# A nanobody against a Uma2 family endonuclease

The surface this nanobody covers is a patch of strands and loops on a Uma2 family endonuclease from Nostocales, where exposed hydrophobic side chains lie among charged ones. The target sequence may represent just one domain of the protein.

Target: MEYSHSSFNKDLEVKHQVYAAAIIPEYWLINLRTLELMVFRFPTGVGFQSREVFKDGEIRSLAFPDVDISVERLLGI

Starting nanobody: QVQLVESGGGVVQAGGSLRLSCAASGSISSNSIWAWYRQAPGNVRRLVAAIQSSGSYPNYEDSVRGRFTISRDNAENTVSLQMNSLKPEDTAIYYCNVLQPRSYYRGSGYSWGQGTQVTVSS

Predicted complex (target, then binder):
Amino acid sequence: MEYSHSSFNKDLEVKHQVYAAAIIPEYWLINLRTLELMVFRFPTGVGFQSREVFKDGEIRSLAFPDVDISVERLLGI
Amino acid sequence: QVQLVESGGGVVQAGGSLRLSCAASGSISSNSIWAWYRQAPGNVRRLVAAIQSSGSYPNYEDSVRGRFTISRDNAENTVSLQMNSLKPEDTAIYYCNVLQPRSYYRGSGYSWGQGTQVTVSS
């Protein structure tokens, strides 16, 4: 797990909201050093079956399937 | 590609029970997640419960935990939601979906059935 301390912008608030809604089937990790969003889905007892990395575009959480979230906005770019 | 048919909704008094069922057809990966969503009047659609195709790792929204049970029939392309101790705030259209690997990350790809209406009267 990689964290970058930049922590107090609007994108962090969006991340917290998404985690609150989807904490078990889906996990989001933001690496502010590499400017990447990692999304983990389909948990097992030892990890996740799906892992994807994004630098741009729009994505949707499992919890709110009709809501587009800007990756650039999450990353502060 | 995946077609979804929800059923089992209806009108029930608070404290009552309903069992929803969802049949899915089309090409479905064995490592998918099966999910129930709901959309209350004036709100966005949101996840209620999810379970892996194997029947493992059920997950629930906090407001339904302990009252709703999601289950898979291993022999069928179906998922069910047993809804007990229903409350007026559970009133919504309920939708199922099948969340396949590498799908639905970008802003496309969700295909929805008609849903099934659940109305809980006080």
């Amino acid at each position: 797990m990689e964290y970058s301390h930049s922590s107090f912008n609007k994108d962090l608030e969006v991340k917290h909201q998404v985690y609150a809604a989807a904490i078990i089937p889906e996990y989001w990790l933001i690496n502010l050093r590499t400017l990447e969003l990692m999304v983990f889905r389909f948990p097992t007892g030892v990890g996740f079956q799906s892992r994807e990395v994004f630098k741009d575009g729009e994505i949707r959480s499992l919890a709110f399937p009709d809501v587009d979230i800007s990756v650039e906005r999450l990353l502060g770019i | 590609q995946v077609q979804l048919v929800e059923s089992g909704g209806g009108v029930v008094q608070a404290g009552g029970s309903l069992r929803l069922s969802c049949a899915a057809s089309g090409s479905i990966s064995s490592n998918s997640i099966w999910a129930w969503y709901r959309q209350a009047p004036g709100n966005v659609r949101r996840l209620v419960a999810a379970i892996q195709s194997s029947g493992s790792y059920p997950n629930y929204e906090d407001s339904v935990r302990g009252r709703f049970t999601i289950s898979r029939d291993n022999a069928e392309n179906t998922v069910s939601l047993q809804m007990n101790s229903l409350k007026p705030e559970d009133t919504a259209i309920y939708y199922c979906n099948v969340l396949q690997p590498r799908s639905y990350y970008r802003g496309s790809g969700y295909s929805w059935g008609q849903g099934t209406q659940v109305t809980v009267s006080s």

Residues are numbered sequentially along each chain, without an antibody numbering scheme. All structures and binding effects described here are computed, and none is measured.

At the start, the binder's framework lies against the target's Leu62 to Asp66. CDR1 meets the target's Phe42, CDR2 reaches its Pro43 and Thr44, and CDR3 crosses the strands bearing its Arg41, Glu52 and Phe54. Each variant carries one or more swaps in the binder and is compared with the parent, the best design up to that point.

## CDR3 and the surface around the target's Arg41 and Phe42

S103T leaves predicted affinity about the same. The binder's Ser103 only grazes the target's Arg41, and threonine finds no lasting contact, so the extra methyl group appears to contribute little. The starting design remains the parent.

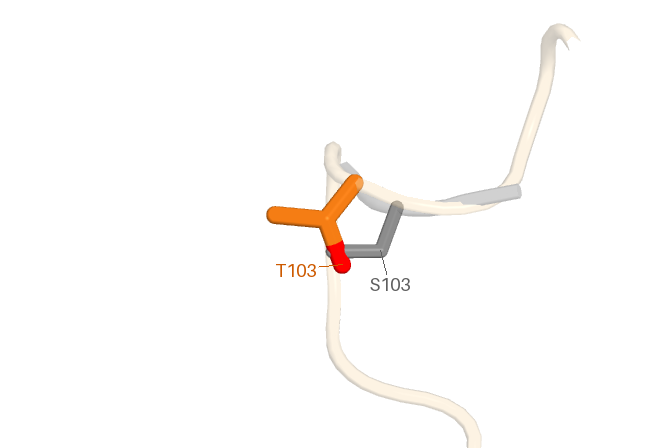
The S103T site, with no target residue near enough to draw; close-ups show the old side chain in gray, the new one in orange and target residues in blue. Here and below, any dashes link polar atoms that lie close in one sampled model; some don't hold up in repeat predictions, and the text doesn't count them.

With N31P+I33M+Y57F+P101M, the modelled interface improves. In CDR1, Pro31 rests on the target's Phe42, which asparagine only brushed, and Met33 keeps isoleucine's contact with that ring while reaching the target's Pro25. In CDR2, Phe57 retains tyrosine's contact with the target's Thr44 and adds Ile23. In CDR3, Met101 extends beyond Phe42 to the target's Gln49 and Ser50. Broader nonpolar packing is a plausible cause, though no single swap can be credited. This variant becomes the parent.

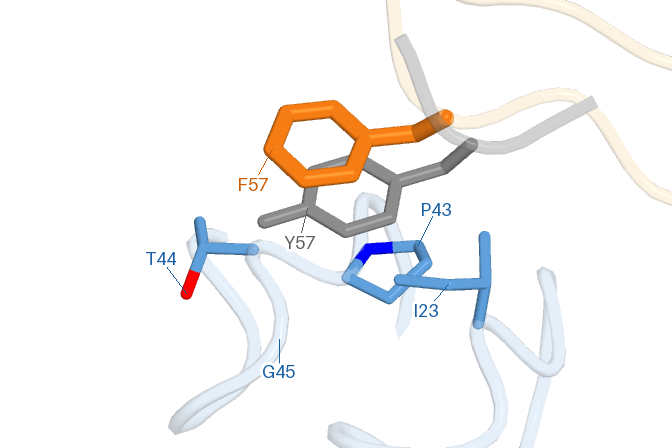
Y57F beside the target's Ile23, Pro43, Thr44 and Gly45.

Y104S is predicted to be harmless, though no gain. In this parent, the binder's Tyr104 lies across the target's Val39, Arg41, Ser50, Glu52 and Phe54 and hydrogen-bonds to Ser50. Serine holds none of these contacts, and backbone hydrogen bonds from the binder's Ser103 and Gly107 also disappear. The contacts do not explain why so much loss is tolerated. The parent is unchanged.

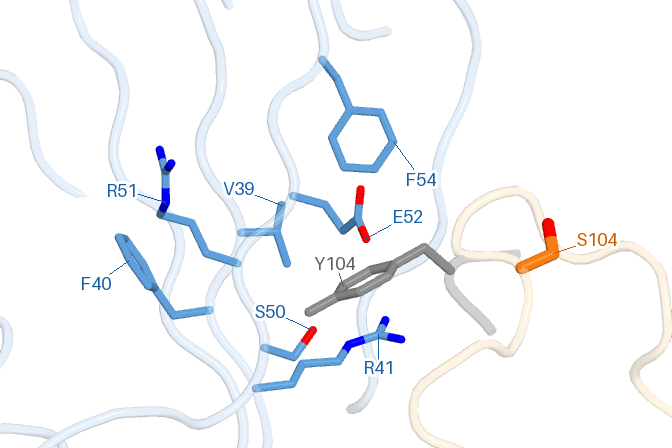
Y104S near the target's Val39, Arg41, Ser50, Glu52 and Phe54.

The Y104G variant is predicted to bind more tightly. It gives up the same tyrosine contacts, and glycine merely skims the target's Arg41 and Arg60. Since serine also removes the ring without this benefit, glycine's backbone freedom may be what counts, perhaps helping the neighboring Tyr105 of the binder settle on the strands. Gly104 is carried forward.

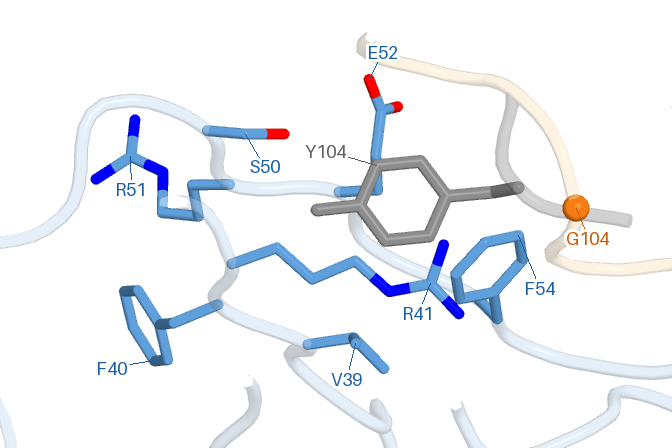
Y104G near the target's Val39, Arg41, Ser50, Glu52 and Phe54.

## The target's Pro65 and Ile23

Predicted affinity is higher with Y110H. The binder's Tyr110, in CDR3, sits against the target's Pro65, whereas histidine only lightly touches Pro65 and Leu62. Elsewhere, the binder's Tyr105 gains the target's Ile59 but loses a hydrogen bond to Ser50, and the binder's Met33 leaves Pro25. These exchanges offer no clear reason for the gain. His110 joins the parent.

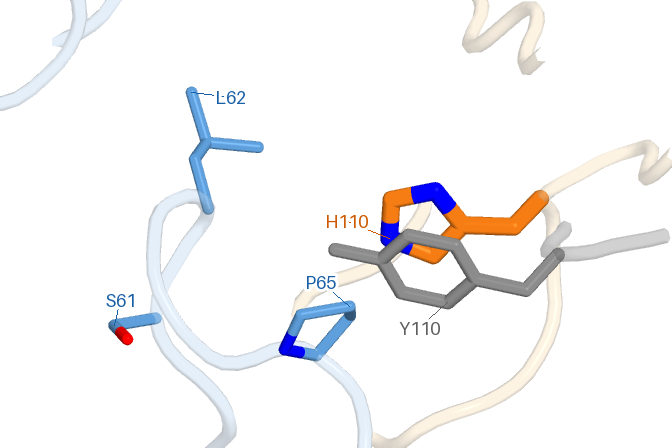
Y110H beside the target's Ser61, Leu62 and Pro65.

F57N is predicted to be harmful. The binder's Phe57 spans the target's Ile23 and Thr44, but asparagine reaches only Ile23. The binder's Gln52 also loses its hydrogen bond to the target's Gln49, and its Asn59 comes away from Ile23. A small polar amide probably covers this patch less well than a ring, and Phe57 stays.

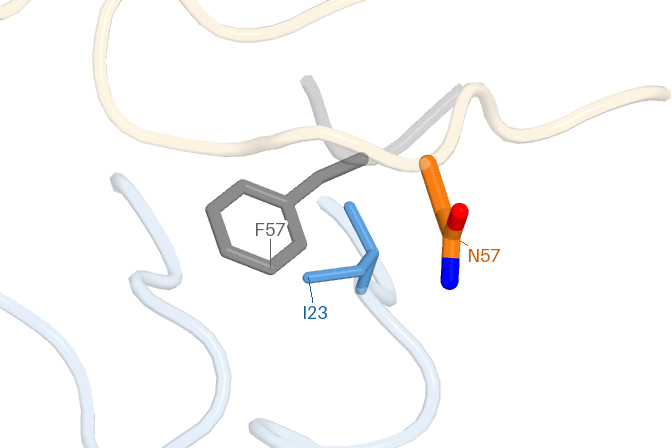
F57N beside the target's Ile23, with the old binder superimposed on the new pose.

With H110I, the modelled interface deteriorates sharply. Isoleucine loses even histidine's light contact with the target's Leu62 and Pro65. Farther along CDR3, Arg102 loses its salt bridge to the target's Glu52, and Ser103 its backbone hydrogen bond to Arg41, although the binder's Met33 and Leu99 gain packing. A branched side chain may set the loop differently from a flat ring. His110 is retained.

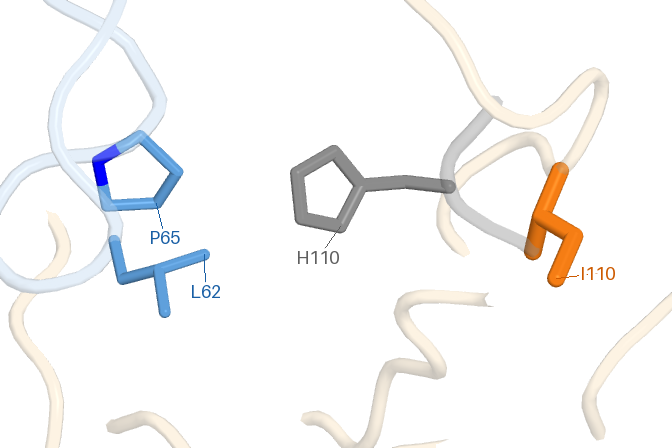
H110I near the target's Leu62 and Pro65.

## CDR3 along the target's Glu52 to Arg60

The variant S32L+R102Y+Y105T+R106D is expected to be a much weaker binder. Leu32 in CDR1 packs against the target's Phe42 more than serine did, but CDR3 loses heavily. Tyr102 cannot form arginine's salt bridge to the target's Glu52. Thr105 gives up tyrosine's packing on the target's Val39, Arg41, Glu52, Phe54 and Ile59, along with backbone pairing to Arg60. Asp106 loses arginine's contact with the target's Phe54 and its hydrogen bonds to the Asp56 and Glu58 backbone, and it brings negative charge toward an acidic loop. The blame cannot be apportioned, and the parent stands.

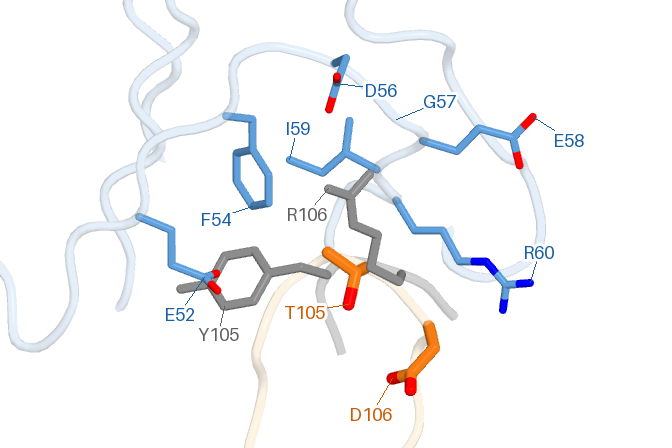
Y105T and R106D near the target's Glu52, Phe54 and Asp56 to Arg60.

S108G makes no appreciable difference to predicted affinity. Neither residue at this CDR3 position holds a contact with the target, which fits the result, although the binder's Asn59 slips off the target's Ile23. The swap is not kept.

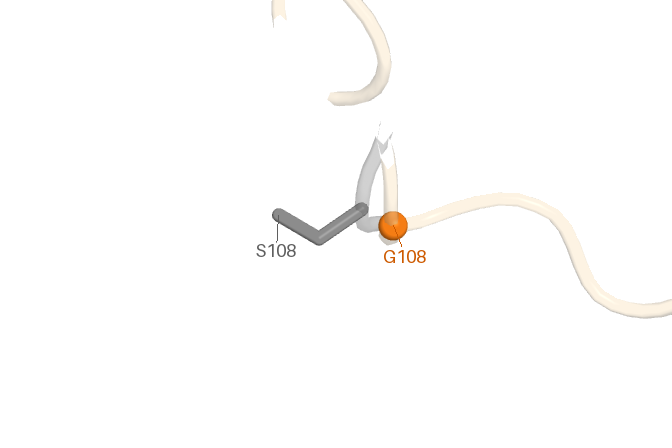
The S108G site, with no target residue near enough to draw.

Predicted affinity is lower with R102F. The binder's Arg102 forms a salt bridge with the target's Glu52, while phenylalanine leans on the target's Ser50 instead. The new packing apparently does not replace the charge pairing, so Arg102 stays.

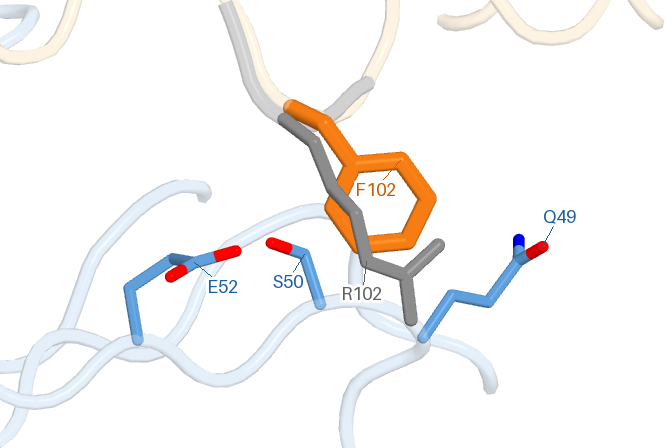
R102F beside the target's Gln49, Ser50 and Glu52.

S32D+M101I+Y105D+G107K is predicted to bind far more weakly. The binder's Asp32 gains a hydrogen bond to the target's Gln49, while Ile101 keeps Phe42 but trades methionine's reach to Gln49 and Ser50 for Arg41. Asp105 abandons tyrosine's broad footprint and only grazes the target's Arg41 and Glu52. Lys107 pairs with the target's Asp68 but places positive charge beside Arg60. Loss of the tyrosine and charge repulsion are both plausible causes, and none of these swaps is adopted.

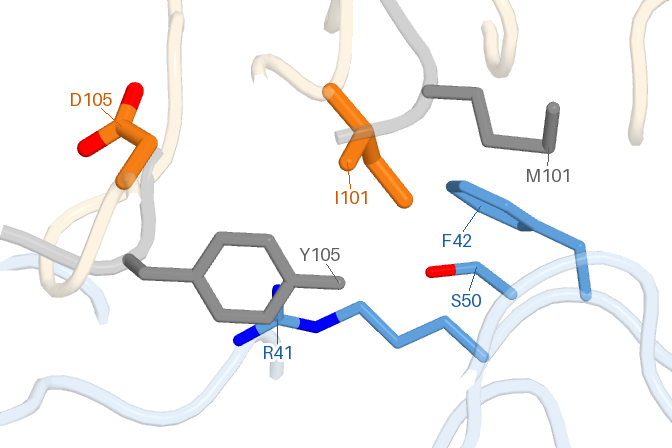
Y105D and M101I with the target's Arg41, Phe42 and Ser50, the old binder superimposed on the new pose.

With G107A, the modelled interface deteriorates. Alanine presses on the target's Arg60, which glycine only brushed. The binder's Tyr105 shifts from the target's Ile59 toward Ser50, and the Arg102 salt bridge and Ser103 backbone hydrogen bond are lost. Even a methyl group seems enough to displace CDR3 here, so Gly107 remains.

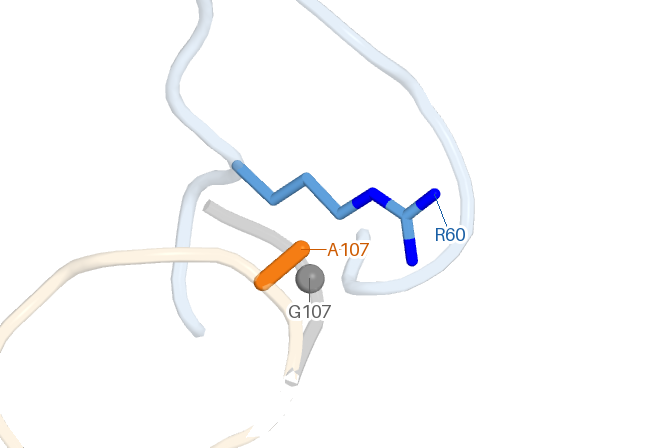
G107A beside the target's Arg60.

## The target's Phe42 loop and the adjoining strands

The Q52S variant is expected to be a weaker binder. Gln52, in CDR2, lies against the target's Phe42 and hydrogen-bonds to both Gln49 and the Pro43 backbone. Serine, probably too short, keeps none of this, and the binder's Met33 also leaves Phe42. The parent keeps Gln52.

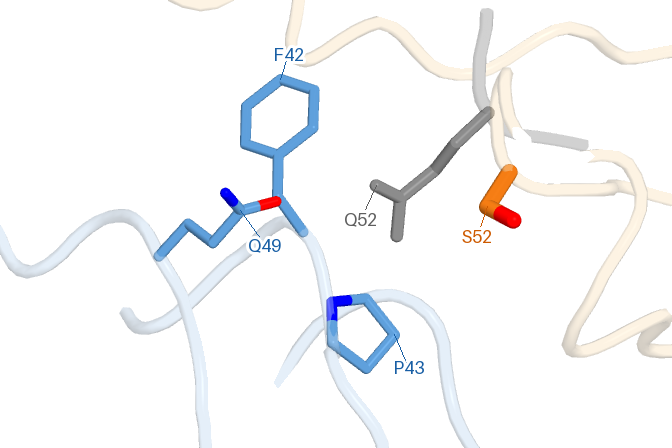
Q52S beside the target's Phe42, Pro43 and Gln49.

M101W is predicted to be harmful. Tryptophan retains methionine's contacts with the target's Phe42 and Ser50 but loses Gln49. CDR3 gains backbone hydrogen bonds to the target's Glu52, yet loses the Arg102 salt bridge, the Ser103 hydrogen bond and Tyr105's packing on the target's Val39. The rigid ring may fit less readily than a flexible chain, and Met101 stays.

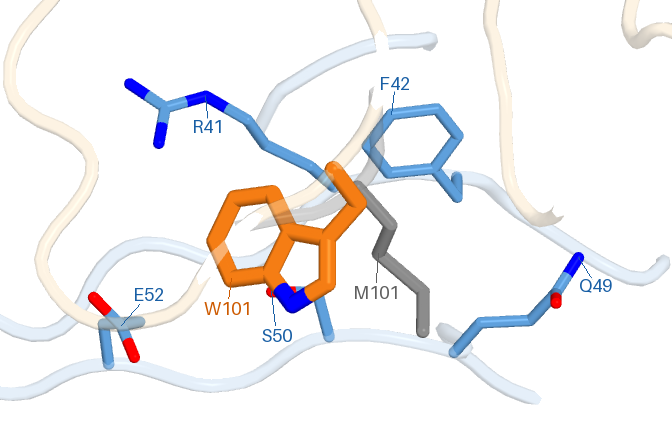
M101W among the target's Arg41, Phe42, Gln49, Ser50 and Glu52.

S103V lowers predicted affinity. In this parent, the binder's Ser103 makes a backbone hydrogen bond to the target's Arg41, which valine loses. Threonine is similarly branched and was tolerated, so the hydroxyl may matter, or the position may have become more sensitive since the starting design. Ser103 is retained.

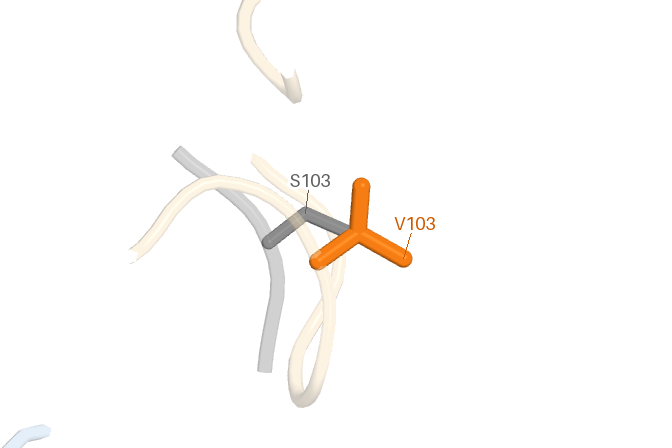
The S103V site, with no target residue near enough to draw.

Predicted affinity is much lower with F57I+L99I+M101S+G107H. The binder's Ile57 keeps the target's Ile23 but loses Thr44, and Ser101 reduces methionine's broad packing to a light touch on the target's Phe42. Ile99 sits more firmly than leucine on the target's Leu62, while His107 loses glycine's slight contact with Arg60. Reduced coverage is a likely contributor, though the swaps cannot be separated. The parent is unchanged.

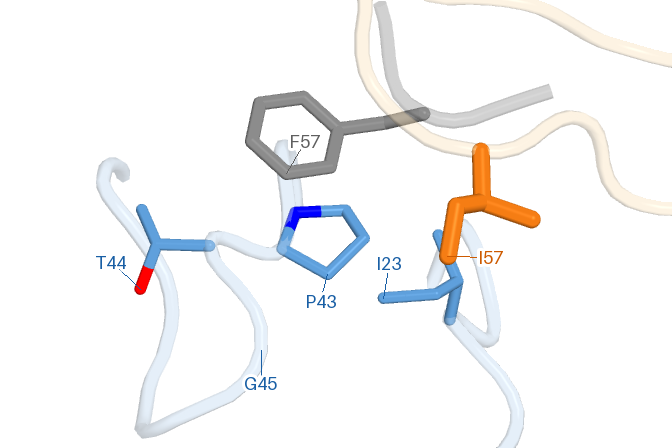
F57I beside the target's Ile23, Pro43, Thr44 and Gly45.

Q52E is predicted to be very harmful. Glutamate matches the length of the binder's Gln52, yet loses its contacts with the target's Phe42, Pro43 and Gln49. A carboxylate cannot donate a hydrogen bond to a backbone carbonyl and is costly to bury against an aromatic ring. Taken with the serine result, this suggests a need for both reach and a neutral amide. Gln52 stays.

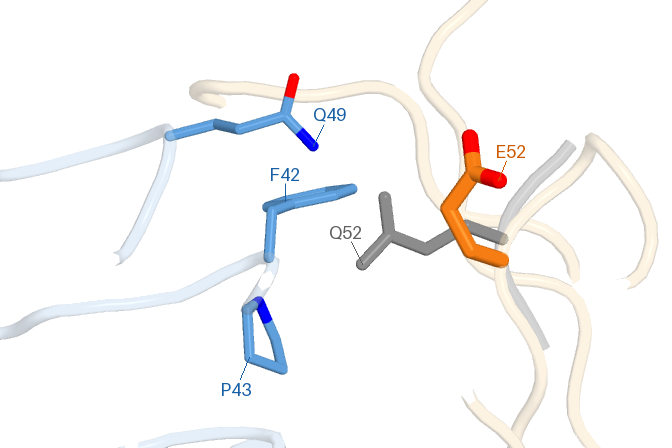
Q52E beside the target's Phe42, Pro43 and Gln49.

The variant F57S+L99V+G104Y+R106H is predicted to bind much more weakly. The binder's Ser57 loses the target's Thr44, and Val99, like leucine, makes only glancing contact. The restored Tyr104 packs against and hydrogen-bonds to the target's Arg41, but His106 forfeits arginine's hold on the target's Phe54, Asp56 and Glu58. The binder's Gln52 also loses Phe42 and its bond to Pro43. Both CDR2 and CDR3 give up contacts, so no one swap can be blamed, and the parent stands.

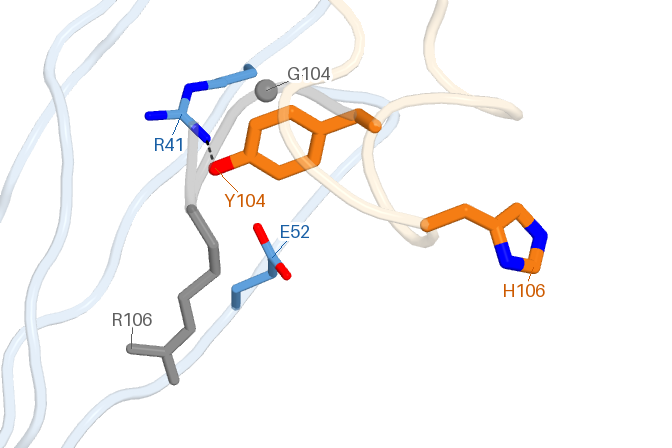
R106H and G104Y with the target's Arg41 and Glu52, the old binder superimposed on the new pose.

## The whole interface

The best design carries N31P+I33M+Y57F+P101M+Y104G+Y110H. It is predicted to bind much more tightly than the start, and its interface is modelled with confidence.

Final nanobody: QVQLVESGGGVVQAGGSLRLSCAASGSISSPSMWAWYRQAPGNVRRLVAAIQSSGSFPNYEDSVRGRFTISRDNAENTVSLQMNSLKPEDTAIYYCNVLQMRSGYRGSGHSWGQGTQVTVSS

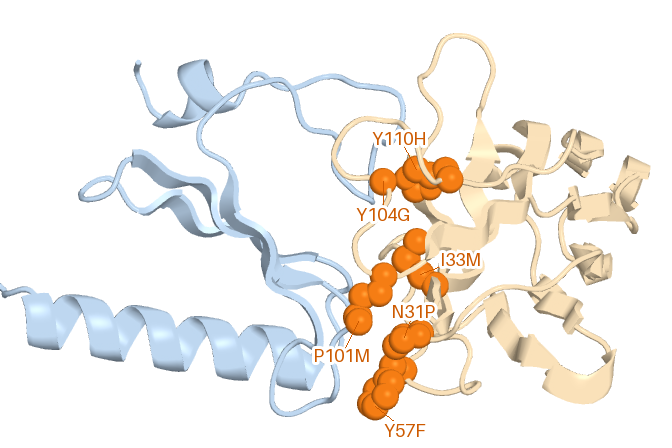
The final complex, with the target in pale blue, the binder in pale orange and side chains that differ from the start as orange spheres.

Around the target's Phe42, the predictions favor nonpolar cover from the binder's Pro31, Met33 and Met101, a group introduced together, and the neutral amide of Gln52. The binder's Phe57 supplies a ring that spans the target's Ile23 and Thr44.

In CDR3, they favor positive charge at 102 opposite the target's Glu52, serine at 103, glycine at 104 and 107, and histidine at 110. Tyr105 covers the target's strands and Arg106 holds its acidic loop, although neither was swapped alone. The framework's Tyr37, Val44, Arg45, Arg46, Leu47 and Trp112 cover the target's Leu62 to Asp66, with Arg45 paired to Asp66; these positions remain untested.

On the binder, the predictions argue against a short or acidic residue at 52, a small polar one at 57, tryptophan at 101, loss of charge at 102, valine at 103, added bulk at 107 and isoleucine at 110. Throughout, they favor side chains that cover the target while leaving the neighboring CDR3 contacts in place.